The target is a HEPN domain-containing protein from a Candidatus Bathyarchaeota archaeon.

Target sequence: MAVNDKISKALKSAINHLENSISTLKNKDENSFADAVWHVAAELEYALFLFSVTLQNEKDKSGWRINPKRKKYEVGQTLVTVQNLLNEAEKHMESKKLLDAYKKTYIARHHILKVQEDLAKKKREALKKKAGKAKK

Starting nanobody, numbered sequentially rather than by an antibody scheme: EVQLVESGGGVVQPGGSLRLSCVASRITSPPDFMAWYRQTPGNQRDWLATISINGYTFYADSVKGRFTVSRDNAKNTVYLQMNSLRPEDTALYYCRDLINNYWGQGTLVTVSS

The two are predicted to dock like this:
């Protein structure tokens, strides 16, 4: 399977997991939501790895960087933002605009990281409250 | 300018183990994707393993199950644990910053009886 086909497959899989994350968030199924988000993150990491290999082979050696602007975190809006970014990345892949697809994917991964950080924070806070009640 | 320095290479018998290290210096933040490659004389560098800043790992089929990549972002160090070594693993091993395309100087691994 060619590298570009693997990238497109990973992006499609990420989108499917993202749809599941939106559904499980709506149903307030915390464990299934965390699992779906983890799968989105894994597919995006894999896609970004493949992009990093493919782009360097096309002699794009500029040290370009993506500096996402800070935004106030809200989980629902963040997932919608990721969904839009990944849909755009797929369109760029269809147009063979690999660098543009990479940029969208990289920003999407940054947002998924924020979701994962929020879930980890909530888990730590829940464990602290549980420990406090047990010592009552 | 980023500097990558590999270490931990040496001579080992077949079936043995080695742990390679790659220390990144002169950096402002941990590298996003770090990879291990190896090269035998007269051949291109072969990709072996990659680890992301978030701990996700990817392996070439030839080393999956025998090699493990890991990282310590506080030390800006990436490791390659190599187990069940074979004579065909004899090579010069490099680490690479995939995004910025920096390479280390390499560390030699020799597997022979």
């Amino acid at each position: 399977m060619a590298v570009n086909d693997k990238i497109s497959k990973a992006l499609k899989s990420a989108i499917n997991h993202l749809e599941n994350s939106i559904s499980t968030l709506k149903n307030k199924d915390e464990n299934s939501f965390a699992d779906a988000v983890w799968h989105v993150a894994a597919e995006l990491e894999y896609a970004l790895f493949l992009f990093s290999v493919t782009l360097q082979n096309e002699k794009d050696k500029s040290g370009w960087r993506i500096n996402p602007k800070r935004k106030k975190y809200e989980v629902g809006q963040t997932l919608v933002t990721v969904q839009n970014l990944l849909n755009e990345a797929e369109k760029h892949m269809e147009s063979k605009k690999l660098l543009d697809a990479y940029k969208k994917t990289y920003i999407a991964r940054h947002h998924i990281l924020k979701v994962q950080e929020d879930l980890a924070k909530k888990k730590r806070e829940a464990l602290k409250k549980k420990a406090g009640k047990a010592k009552k | 300018e980023v500097q990558l320095v590999e270490s931990g290479g040496g001579v080992v018998q077949p079936g043995g183990s080695l742990r390679l290290s790659c220390v990144a210096s002169r950096i402002t933040s941990p590298p996003d994707f770090m990879a291990w490659y190896r090269q035998t004389p007269g051949n291109q560098r072969d990709w072996l393993a990659t680890i992301s800043i978030n701990g996700y790992t990817f392996y070439a089929d030839s080393v999956k199950g025998r090699f493990t990549v890991s990282r310590d972002n506080a030390k800006n160090t990436v490791y390659l644990q190599m187990n069940s070594l074979r004579p065909e693993d004899t090579a010069l091993y490099y680490c690479r910053d995939l995004i910025n395309n920096y390479w280390g100087q390499g560390t030699l691994v020799t597997v022979s009886s």

Every structure and effect described here was computed, and none was measured.

## Variant 1: Asp32Gln + Arg96Thr

When edited by Asp32Gln + Arg96Thr, the binder was predicted to bind less strongly. In the starting design, Asp32 in CDR1 formed a salt bridge with target Arg109, and Arg96 in CDR3 hydrogen-bonded to target Gln56. Glutamine lacks aspartate's charge, and threonine has little of arginine's reach, so either link could have suffered. The variant could not be placed reliably on the target, and the starting design was kept.

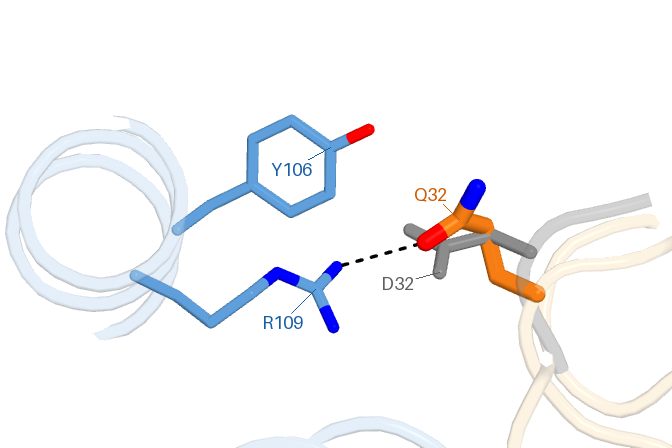
Asp32Gln near target Tyr106 and Arg109, with the old side chain gray, the new one orange and target residues blue, as in all close-ups. These views use one predicted model apiece and draw its polar contacts as dashes; the text follows the consensus of the predictions, so the two can differ.

## Variant 2: Pro31Leu + Tyr56Phe

Pro31Leu + Tyr56Phe was expected to strengthen the complex. Position 31 in CDR1 made no consistent target contact before or after. In CDR2, Phe56 lay against target Trp38, Ala41, Ala42 and Glu45, just as tyrosine had, and binder Phe33 gained contact with target Arg109.

A plain aromatic ring may suit this largely nonpolar patch, although leucine could also have helped indirectly by freeing the CDR1 backbone from proline's constraint. Both mutations were carried forward.

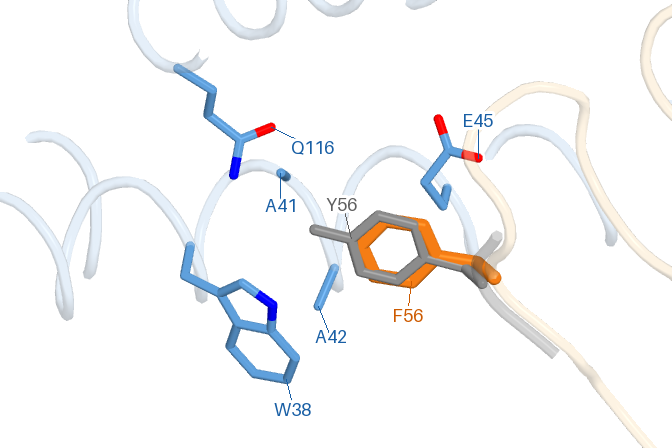
Tyr56Phe with target Trp38, Ala41, Ala42, Glu45 and Gln116.

## Variant 3: Asp32Glu + Leu98Phe

Relative to the best design so far, Asp32Glu + Leu98Phe greatly weakened the predicted association. Glu32 kept aspartate's salt bridge to target Arg109 and its hydrogen bond to target Tyr106. In CDR3, Leu98 had rested on target Phe49 and Ser52, with a backbone hydrogen bond to target Lys61. Phe98 kept the packing and reached target Val53, but the backbone bond disappeared, as did the contact between binder Phe33 and target Arg109.

Both replacements were larger and may have nudged their loops out of place. Neither was retained.

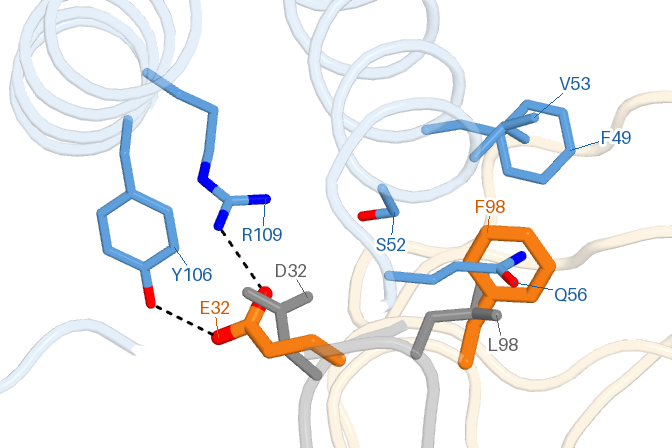
Leu98Phe and Asp32Glu with target Phe49, Ser52, Val53, Gln56, Tyr106 and Arg109.

## Variant 4: Phe33Tyr + Phe58Val

With Phe33Tyr + Phe58Val, modelled engagement of the target waned sharply. Phe33 in CDR1 had nestled against target Leu48, Phe49 and Arg109, while Phe58 in CDR2 covered target Glu45, Tyr46 and Phe49. No dependable binding geometry emerged for the variant. A hydroxyl may have been hard to accommodate at 33, and valine was probably too small to replace the ring at 58. The pair was dropped.

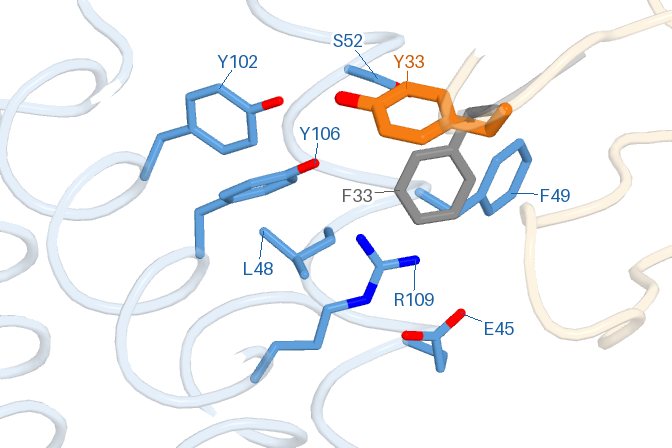
Phe33Tyr, laid onto the earlier design's pose, with target Glu45, Leu48, Phe49, Ser52, Tyr102, Tyr106 and Arg109.

## Variant 5: Asn54Gly + Phe56Tyr

For Asn54Gly + Phe56Tyr, the predicted binding verdict was unfavorable. Asn54 in CDR2 had both touched and hydrogen-bonded to target Glu45, whereas glycine only grazed target Glu45 and Leu113. The restored Tyr56 kept the ring's packing and added a hydrogen bond to target Gln116. Elsewhere, binder Asp32 settled against target Tyr106, and binder Phe33 left target Arg109.

The new bond evidently did not make up for the other changes. The result was compatible with a preference for phenylalanine at 56, but losing the asparagine could also explain it. Both mutations were discarded.

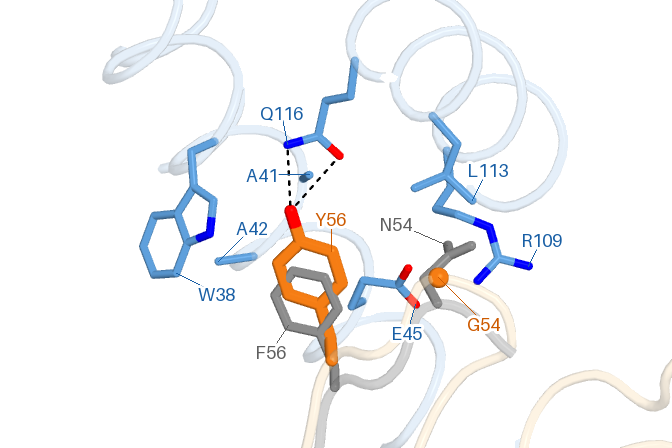
Phe56Tyr and Asn54Gly with target Trp38, Ala41, Ala42, Glu45, Arg109, Leu113 and Gln116.

## Variant 6: Asn54Arg + Ile99Phe

Once edited by Asn54Arg + Ile99Phe, the binder was predicted to bind far less strongly. Arginine might seem a natural partner for target Glu45, but Arg54 gave up that contact, lying against target Leu113 and hydrogen-bonding to target Gln116 instead. In CDR3, Ile99 had only brushed target Ser52, Lys61, Ser62 and Tyr102, while Phe99 pressed against target Ser52, Tyr102 and Tyr106. Binder Phe33 again lost target Arg109.

The extra bulk made new contacts but may have strained the surrounding fit. The pair was set aside.

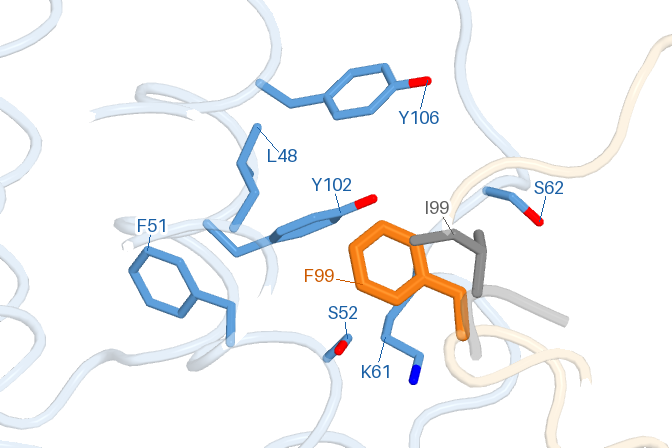
Ile99Phe with target Leu48, Phe51, Ser52, Lys61, Ser62, Tyr102 and Tyr106.

## Variant 7: Thr50Ile

Thr50Ile was expected to strengthen the complex. This CDR2 position lay against target Phe49 both before and after. Isoleucine keeps threonine's branched shape but replaces the hydroxyl with hydrocarbon, which probably made a better partner for the aromatic ring.

Binder Asp32 also gained packing against target Tyr106, while binder Phe33 lost target Arg109, so that contact was apparently dispensable. Ile50 joined the best design so far.

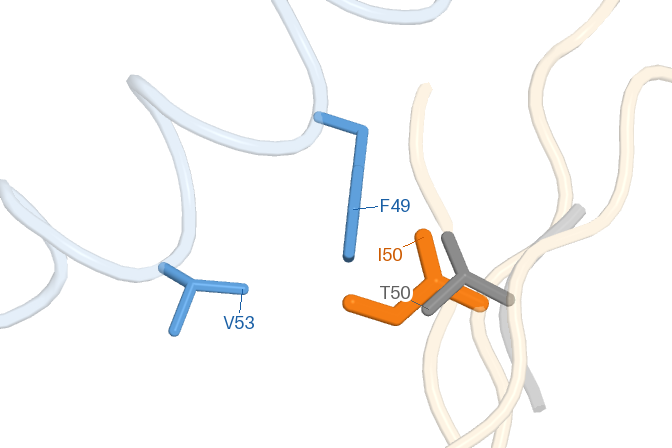
Thr50Ile with target Phe49 and Val53.

## Variant 8: Ser52Ala

Compared with the best design so far, Ser52Ala severely weakened the predicted association. The binder's Ser52, in CDR2, had hydrogen-bonded to target Glu45, and the variant had no trustworthy placement on the target. Alanine differs from serine only by the hydroxyl, so this single mutation pointed to that group as an anchor, probably because it satisfied a carboxylate partly enclosed by the binder's rings. Serine stayed.

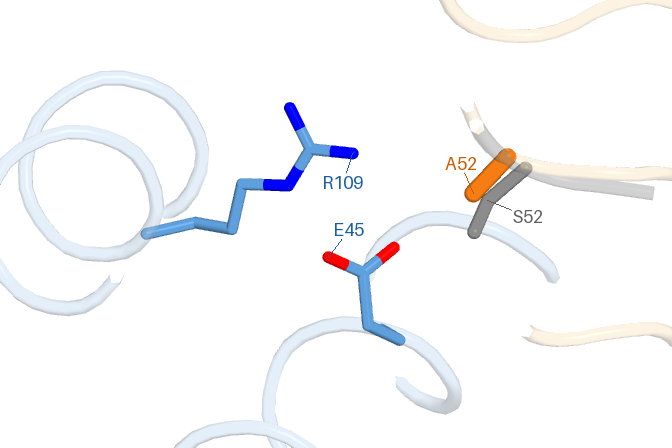
Binder Ser52Ala with target Glu45 and Arg109.

## Variant 9: Leu98Gln + Asn101Ile

With Leu98Gln + Asn101Ile, modelled engagement of the target intensified. By this stage Leu98 only skimmed the target's Ser52, whereas Gln98 packed against it and formed a hydrogen bond. Position 101, also in CDR3, had no persistent target contact in either form. Binder Phe33 exchanged target Phe49 for Glu45 and Arg109, binder Ile99 gained target Tyr106, and binder Arg96 lost a hydrogen bond to target Gln56, though it was bonded to that residue's backbone in the resulting design.

Pairing an amide with a serine hydroxyl was a plausible source of the gain, but an indirect effect of Ile101 could not be excluded. Both mutations were carried forward.

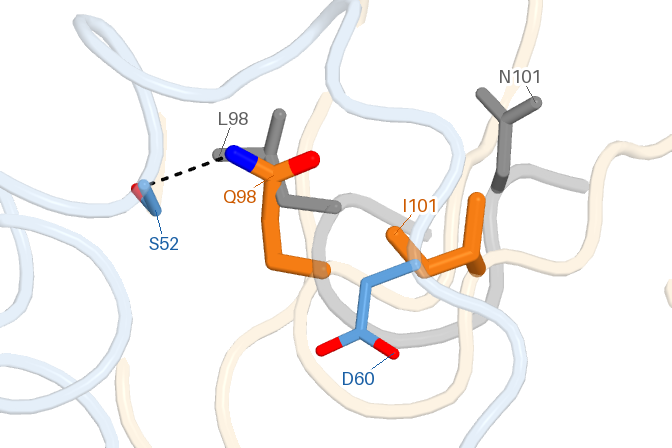
Leu98Gln and Asn101Ile with target Ser52 and Asp60.

## Variant 10: Arg96Met + Ile99Met

For Arg96Met + Ile99Met, the computed binding verdict was strongly unfavorable. Methionine could not reproduce Arg96's hydrogen bond to the backbone of target Gln56, and made only glancing contact there. Met99 kept isoleucine's contact with target Tyr106 and added Tyr102, while binder Ile101 reached target Gln56. However, binder Gln98 lost its hydrogen bond to target Ser52, and framework Trp47 parted from target Val53.

Nonpolar contacts seemed a poor substitute for the polar links holding CDR3. Neither mutation was kept.

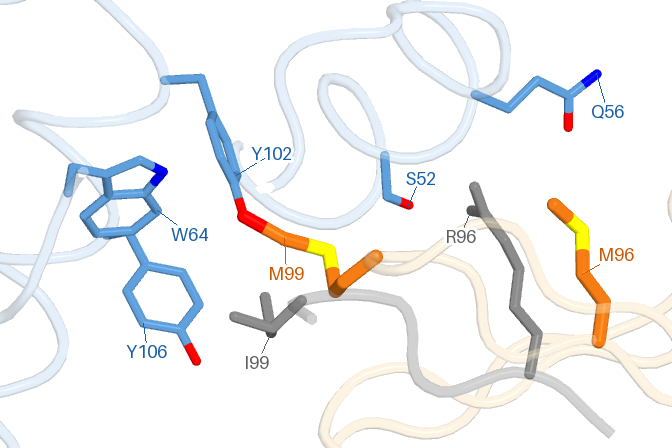
Ile99Met and Arg96Met with target Ser52, Gln56, Trp64, Tyr102 and Tyr106.

## Variant 11: Ile99Phe

When edited by Ile99Phe alone, the binder was predicted to bind much less strongly. Ile99 had rested against target Tyr106, but with phenylalanine the position of the binder became uncertain. The larger, rigid ring may have been difficult to fit beside the target's tyrosines. This suggested that Phe99 had also contributed to the decline in variant 6, although the surrounding sequence differed. Isoleucine remained.

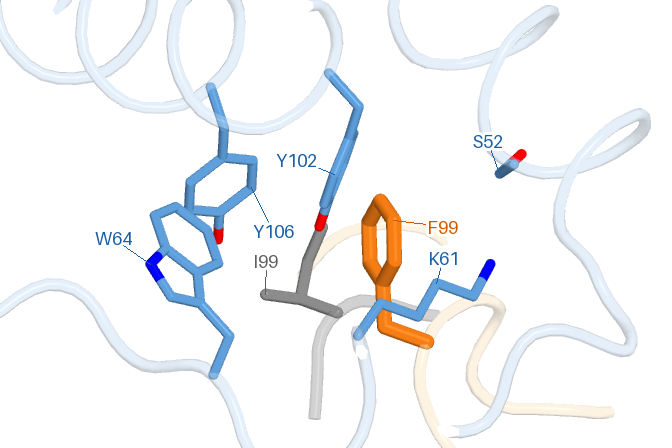
Ile99Phe with target Ser52, Lys61, Trp64, Tyr102 and Tyr106.

## Variant 12: Ile53Tyr

Ile53Tyr was expected to leave the complex essentially unchanged. Both side chains at this CDR2 position made only marginal contact with target Arg109, suggesting an interface edge with room to spare. Binder Asn54 lost its hydrogen bond to target Glu45 without an evident penalty, so that bond may matter less than the one from binder Ser52. The mutation was not adopted.

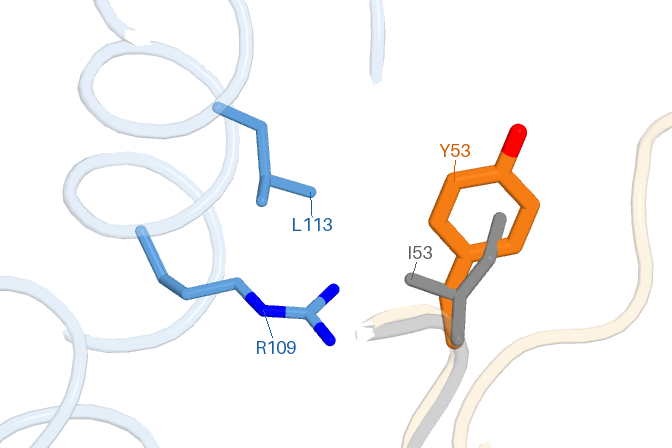
Ile53Tyr with target Arg109 and Leu113.

## Variant 13: Phe33Tyr + Ile50Val

Relative to the best design so far, Phe33Tyr + Ile50Val greatly weakened the predicted association. Phe33 had packed against target Glu45, Leu48 and Arg109. Tyr33 kept only the Leu48 packing, while hydrogen-bonding to the side chain and backbone of target Glu45. Val50 still touched target Phe49, but binder Phe56 lost target Trp38.

The hydroxyl may have found its partners at the expense of packing, and valine may have covered target Phe49 less fully. As in variant 4, Tyr33 came with a second mutation, so its share was unclear. The pair was dropped.

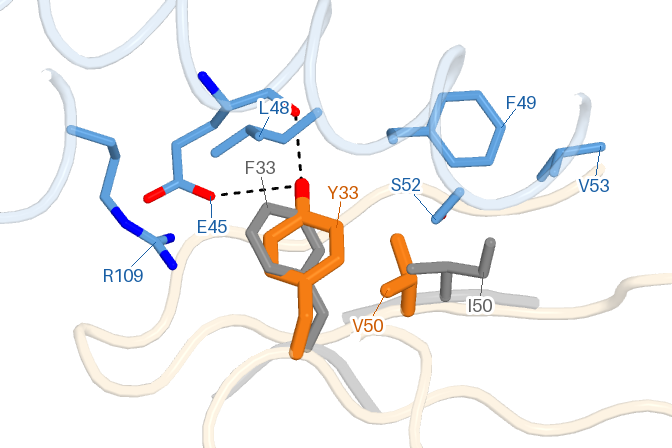
Phe33Tyr and Ile50Val with target Glu45, Leu48, Phe49, Ser52, Val53 and Arg109.

## Variant 14: Asp32Trp + Arg96Lys

With Asp32Trp + Arg96Lys, modelled engagement of the target waned steeply. Asp32 had paired with target Arg109 while touching and hydrogen-bonding to target Tyr106, a role that bulky, neutral tryptophan was unlikely to fill. Lysine preserved Arg96's charge, but perhaps not its reach to the backbone of target Gln56. The predicted arrangement was too uncertain to read new contacts, and both mutations were discarded.

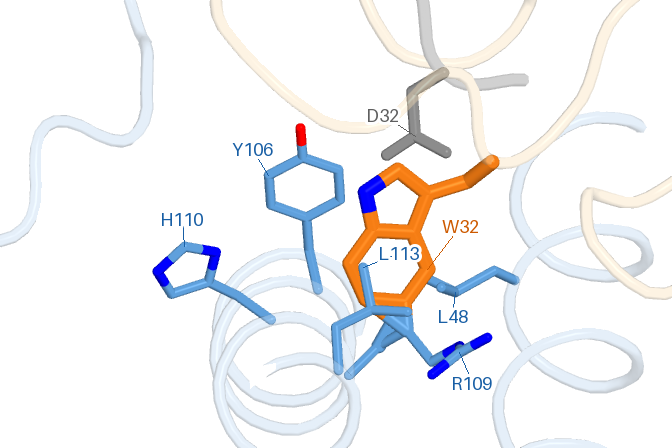
Asp32Trp with target Leu48, Tyr106, Arg109, His110 and Leu113.

## Variant 15: Asp32Gln + Phe58Trp

For Asp32Gln + Phe58Trp, the predicted binding verdict was strongly unfavorable. Glutamine removed the charge that had paired with target Arg109, and tryptophan may have crowded the space Phe58 occupied against target Glu45, Tyr46 and Phe49. With no reliable model of the complex, neither explanation could be checked. The pair was not retained.

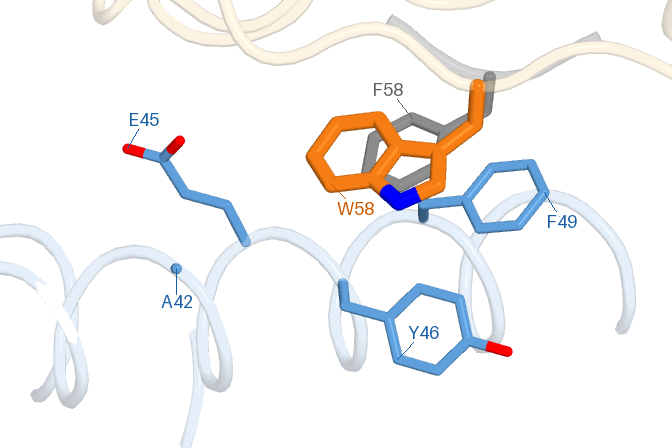
Phe58Trp with target Ala42, Glu45, Tyr46 and Phe49.

## The resulting design and the target's preferences

The best design overall was variant 9, carrying Pro31Leu + Thr50Ile + Tyr56Phe + Leu98Gln + Asn101Ile. It had a confidently modelled interface and was predicted to bind far better than the starting nanobody.

Final sequence: EVQLVESGGGVVQPGGSLRLSCVASRITSPLDFMAWYRQTPGNQRDWLAIISINGFTFYADSVKGRFTVSRDNAKNTVYLQMNSLRPEDTALYYCRDQINIYWGQGTLVTVSS

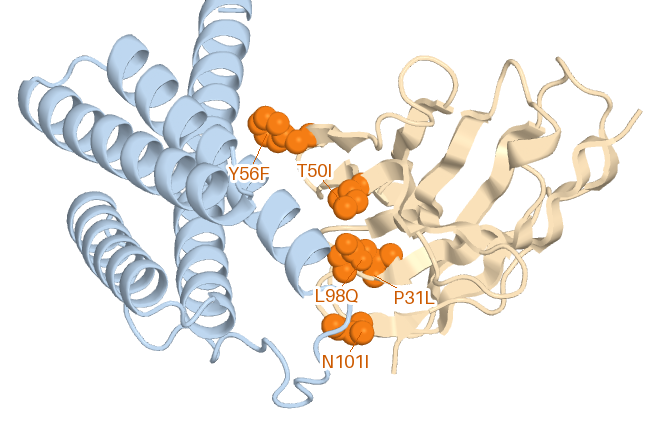
The final complex, with the target pale blue, the binder pale orange and side chains that differ from the start shown as orange spheres.

The predictions favored nonpolar cover for the target's helical stretch from Trp38 to Val53. Binder Trp47, Ile50 and Phe58 surrounded target Phe49, binder Phe33 met target Leu48, and binder Phe56 lay over target Trp38 and Ala42. Among these positions, the clearest gain came from isoleucine at 50.

They also favored well-placed polar partners: binder Ser52 and, less critically, Asn54 for target Glu45; binder Asp32 for target Tyr106 and Arg109; binder Gln98 for target Ser52; and binder Arg96 and framework Tyr37 for target Gln56. Binder position 99 suited isoleucine against target Tyr106, while position 53 tolerated tyrosine.

The clearest changes to avoid were removing the hydroxyl at binder position 52 and placing phenylalanine at 99. Replacements at binder positions 32, 33, 54, 58 and 96 also fared poorly in the predictions, though always in pairs, making them weaker evidence against any single mutation.